The target, a bacterial anti-sigma factor antagonist: MELKIEKTDDVVVVTPVIEALDASNSKEFKSDISPVLMENKKVLFDMSNVKFVDSSGCGTLLSCLRQLNSEEGDLKLMGVQKAVQTLFELVRMHRIIEIFDSREEALDSFKA

The starting design, a 74-residue minibinder: GIEEVLEYIRRRVREFEGPALELARLVLRLVEEALGQNLSQEERERVVAFGRTLIDALKVVAEYEKEQAEKANQ

Folding the sequences together gives this model.
């Protein structure tokens, strides 16, 4: 799948060019992102294109977090749309992965 | 249909344990209360579809939290 990847300082920002993260593409997403997670400890997902996430998408995000945490890295999200944010809040995903409204706030959080 | 999805949600709620069970019960209550409103067929279908997505996602998050809690106790 198309992933826009850019690095700012020591944070890699990944922007999936997909409208949904779900059972139809979550395995492909994990396969494509795994090399990025292996090479970088500070990873920020820009979710601004994603309109829908289901349980497979949640599982994939947690799998990415698990992989980074095993290497003492971290995963953070930005640009989460309202419908997806509502789902994350109801299932307590926001308590596990930090979510930011702006790129600047997200990048700043990795400096502390 | 709608009743099949609602029954799926009810069955999945029973699979939760501890603090996650309280949250799963809340999800089911919210779905049932929404279905008690005067909704169109399309609205009812969206309610149960969202409820299914919620309950399945909640299970994934709950299993992750359980796994992390178990690692902390080792």

The target site combines hydrophobic helix residues (Leu62, Leu65, Leu87, Leu90, Val91, Met93, Ile96) with charged ones, including helical Arg66 and loop residues Asp54 and Arg92. The binder faces it with helix 3 and part of helix 2.

All structures and binding effects here are inferred by computation, not measured. Each step makes replacements in the baseline, the best design so far, and is compared with it.

What does L26Y do in binder helix 2?

Result: It ranks better and enters the baseline. Leu26 has no steady target contact, whereas Tyr26 grazes target Leu90, and binder Leu54 gains contact with target Leu87. The longer aromatic side chain may help cover this hydrophobic patch.

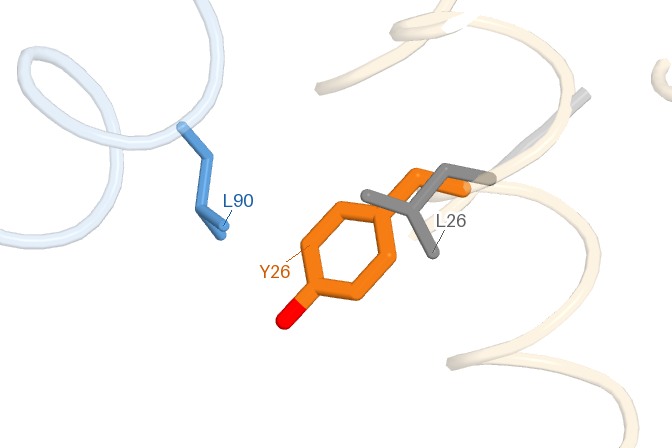
L26Y beside target Leu90, with the old side chain gray, the new one orange and the target blue. Dashes in these pictures mark polar contacts in a single prediction; the text follows the consensus of the predictions, so the two can differ.

How does V61F fare in helix 3?

Result: It scores far below the baseline and is dropped. Binder Val61 rests against target Val91, but the Phe61 variant cannot be placed reliably on the target. The ring is probably too bulky for this position.

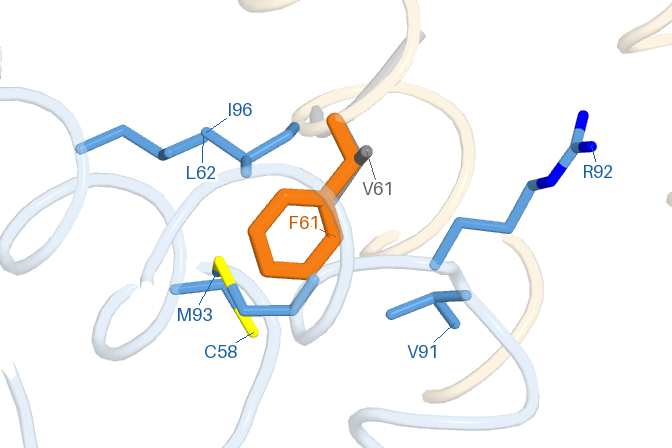
V61F overlaid on the baseline pose, among target Cys58, Leu62, Val91, Arg92, Met93 and Ile96.

What about V61L at the same position?

Result: This also ranks far worse, so Val61 stays. The fit against target Val91 gives way to an uncertain binding pose. Leucine is hydrophobic like valine, which suggests that size or branching matters here.

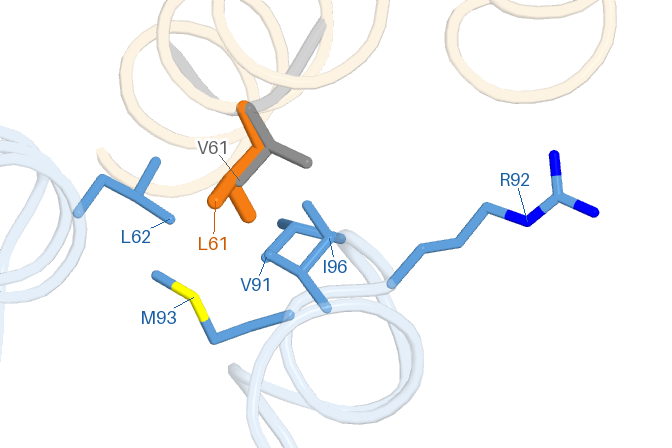
V61L overlaid on the baseline pose, near target Leu62, Val91, Arg92, Met93 and Ile96.

What follows from L58F in helix 3?

Result: The replacement is computed to be unfavorable and is set aside. Both leucine and phenylalanine lie against target Val91, so the contacts do not explain the difference.

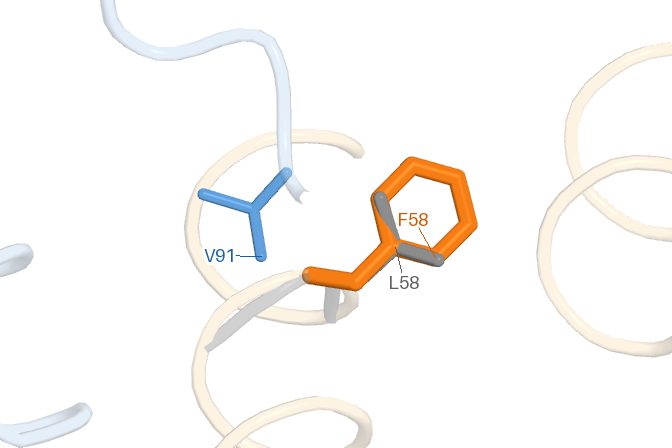
L58F beside target Val91.

How does T53D in helix 3 compare?

Result: It ranks far worse, and Thr53 is retained. Binder Thr53 sits against target Asp54, while the variant has no dependable pose. Repulsion between neighboring negative charges is a likely cause.

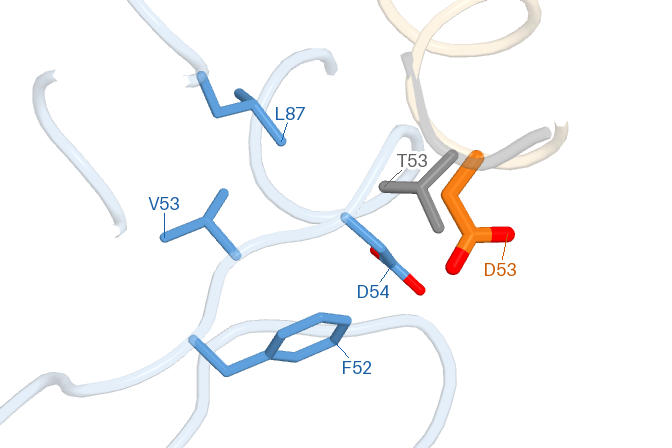
T53D overlaid on the baseline pose, near target Phe52, Val53, Asp54 and Leu87.

What happens with V27I in helix 2?

Result: It scores above the baseline and is carried forward. Val27 makes no consistent target contact, but Ile27 just reaches target Leu90, and binder Leu23 now meets target Val91. One extra carbon may improve the hydrophobic fit at this edge.

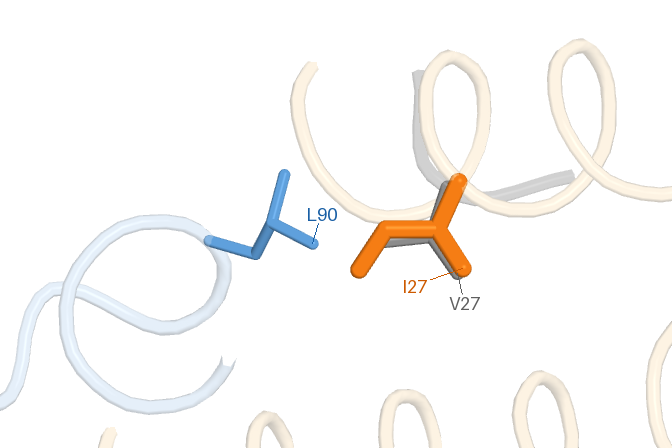
V27I beside target Leu90.

Where does E65V in helix 3 rank?

Result: It scores far below the baseline, which keeps Glu65. The glutamate lies against target Ile96, yet with valine the binder has no reliable placement. Although that neighbor is hydrophobic, glutamate's reach, charge or greater tendency to form a helix may be needed.

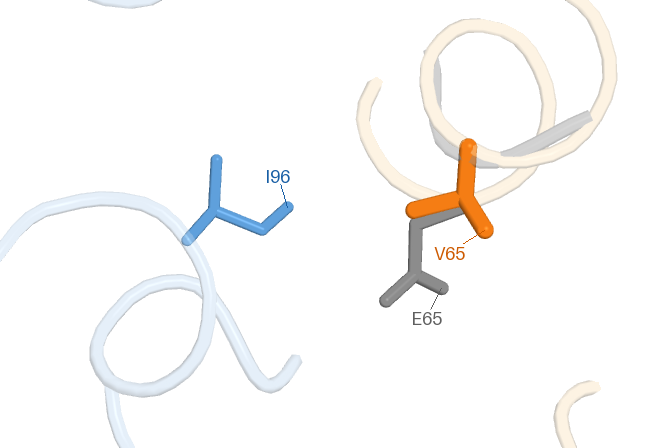
E65V overlaid on the baseline pose, beside target Ile96.

What is the effect of K59Q in helix 3?

Result: The ranking is essentially unchanged, and Lys59 stays. Neither side chain contacts the target steadily, which may be why removing the charge matters little.

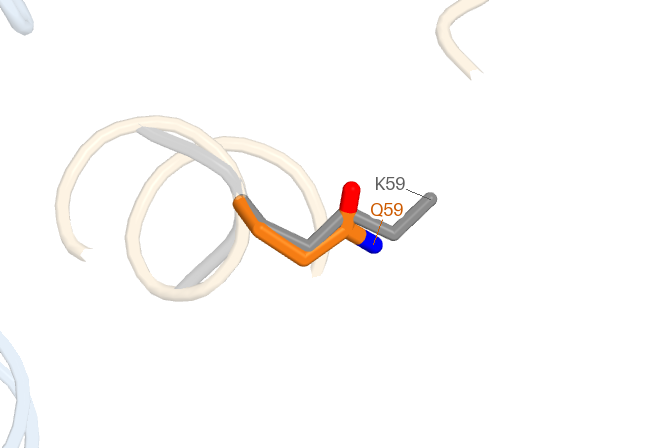
K59Q, with no target residue close enough to draw.

How does the design respond to Y64V in helix 3?

Result: It ranks far worse, so Tyr64 remains. The tyrosine spans target Leu62, Arg66 and Ile96. Valine keeps Leu62 and Ile96 but loses Arg66, and a new contact between binder Val61 and target Ile96 does not compensate. The broad ring appears to cover surface that valine cannot.

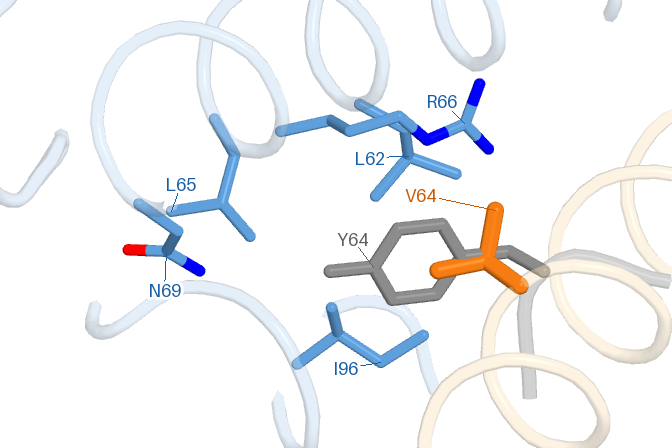
Y64V among target Leu62, Leu65, Arg66, Asn69 and Ile96.

What does L23Q+F50Y do across helices 2 and 3?

Result: The pair is computed to be favorable and joins the baseline. Binder Leu23 touches target Val91 and Arg92. Gln23 keeps Arg92 and trades Val91 for Leu90, hydrogen bonding to its backbone as a leucine side chain cannot. Binder Phe50 has no steady contact at this stage, while Tyr50 brushes target Ala83 and Leu87.

Binder Tyr26, Leu54 and Leu58 also gain packing against target Leu90, Val91 and Arg92, respectively. The hydrogen bond may contribute, but this step does not separate the two replacements.

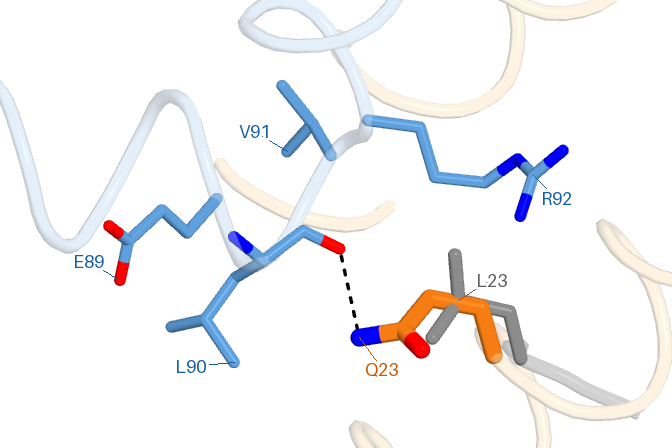
L23Q near target Glu89, Leu90, Val91 and Arg92.

How does L54E+Y64Q fare in helix 3?

Result: It scores far below the baseline and is discarded. Binder Leu54 nestles among target Leu87, Leu90 and Val91, and binder Tyr64 covers target Leu62, Leu65, Arg66 and Ile96. The variant yields no trustworthy pose. Placing a charge in a hydrophobic patch and removing the ring could each be costly, but their shares are unknown.

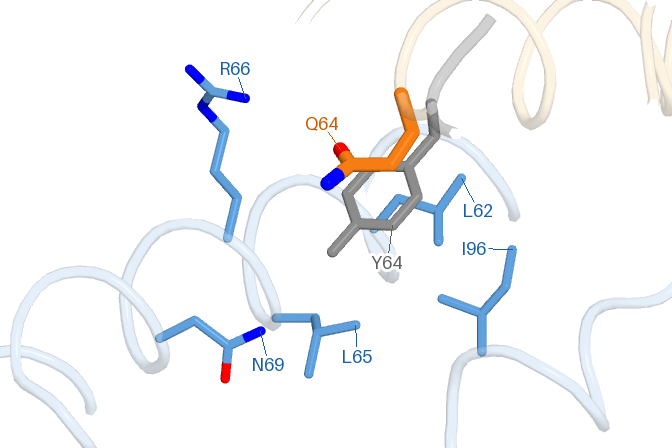
Y64Q among target Leu62, Leu65, Arg66, Asn69 and Ile96.

What about L54F in the same helix?

Result: This ranks worse, leaving Leu54 in place. Phe54 keeps target Leu87 and Leu90 but loses Val91. A flat, rigid ring may follow this surface less closely than leucine does.

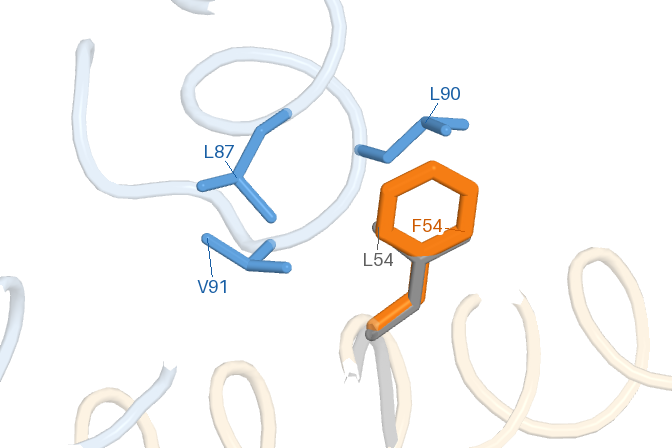
L54F beside target Leu87, Leu90 and Val91.

What comes of G36K+K71A, in helices 2 and 3?

Result: The pair scores about level with the baseline and is not adopted. Neither position engages the target steadily before or after, consistent with the neutral outcome.

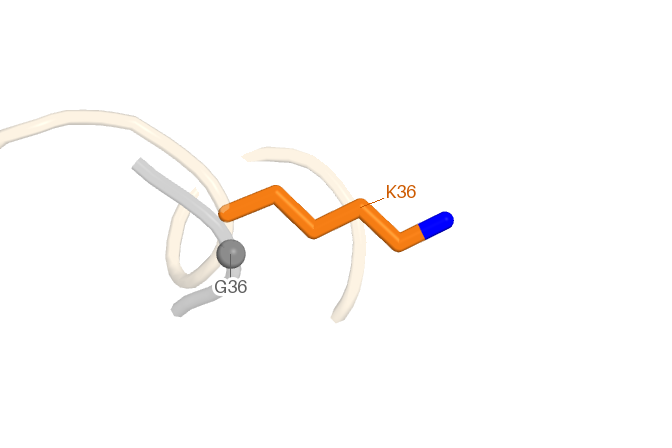
G36K, with no target residue close enough to draw.

How does P19I in helix 2 compare?

Result: It ranks about the same, so Pro19 stays. Proline skims target Arg92 and isoleucine meets it more fully, but binder Val61 loses contact with target Met93. These changes may offset each other.

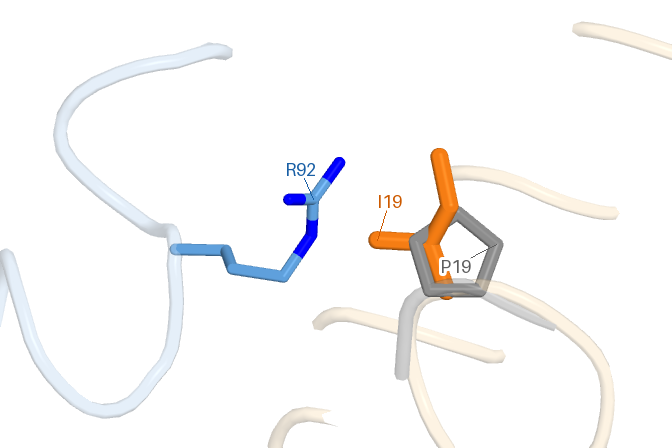
P19I beside target Arg92.

What happens with V61L+Y64F in helix 3?

Result: The combination is computed to be unfavorable and is not kept. Leu61 retains target Val91, Arg92 and Met93 and adds Cys58, Leu62 and Ile96, while Phe64 keeps the tyrosine's partners. Around target Arg92, binder Gln23 gains a hydrogen bond, but binder Leu58 loses its contact and binder Glu65 its salt bridge.

Wider contact need not mean a better fit. Leucine may disturb neighboring side chains, in keeping with V61L alone on an earlier baseline, though the effect of Y64F is not isolated.

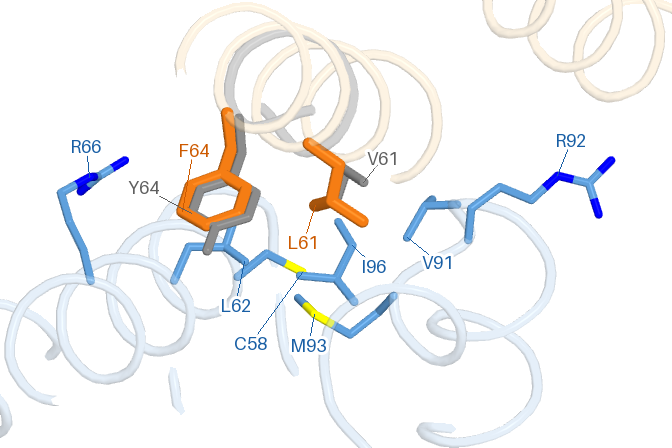
V61L+Y64F among target Cys58, Leu62, Arg66, Val91, Arg92, Met93 and Ile96.

What does A20S do in helix 2?

Result: The ranking hardly moves, and Ala20 is retained. Neither residue holds a steady target contact. Binder Leu58 and Tyr64 lose touch with target Arg92 and Leu65, respectively, and binder Glu65 loses its salt bridge to Arg92. The contacts do not explain why these losses are tolerated.

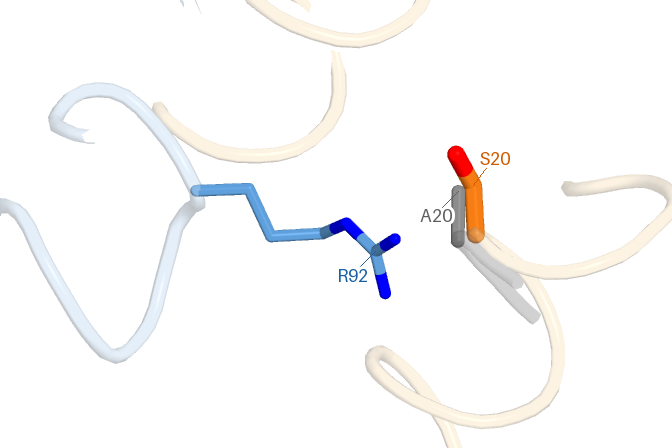
A20S near target Arg92.

The best design overall carries L23Q+L26Y+V27I+F50Y and ranks far better than the start, with a confidently predicted interface.

Its sequence: GIEEVLEYIRRRVREFEGPALEQARYILRLVEEALGQNLSQEERERVVAYGRTLIDALKVVAEYEKEQAEKANQ

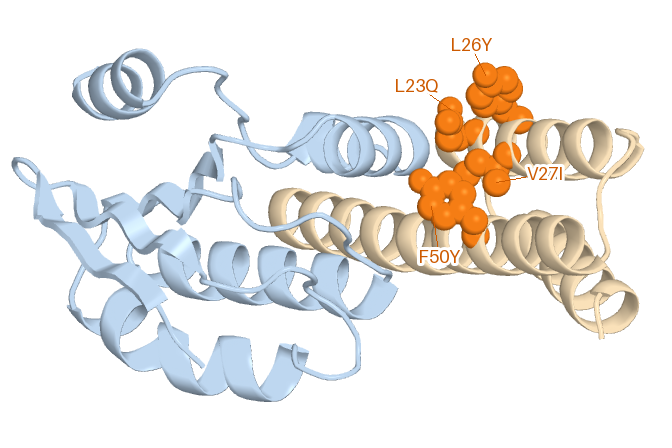
The final complex, with the target pale blue, the binder pale orange and side chains that differ from the start as orange spheres.

For this target, the predictions favor a closely fitted hydrophobic face on binder helix 3: leucines at 54 and 58 and a compact valine at 61, together covering target Leu87, Leu90, Val91, Arg92 and Met93. They also favor binder Tyr64 across target Leu62, Leu65, Arg66 and Ile96, uncharged Thr53 beside target Asp54, and Glu65 near target Arg92 and Ile96. Binder Ala57 meets target Ser55 and Val91, and binder Glu67 pairs with target Arg66, though neither position is varied.

Around that core, the predictions favor binder Tyr26 and Ile27 reaching toward target Leu90, plus hydrogen-bonding Gln23 together with Tyr50. They argue against larger side chains at binder position 61, phenylalanine at 54 or 58, valine at 64 or 65, a negative charge at 53 and, less certainly, one at 54.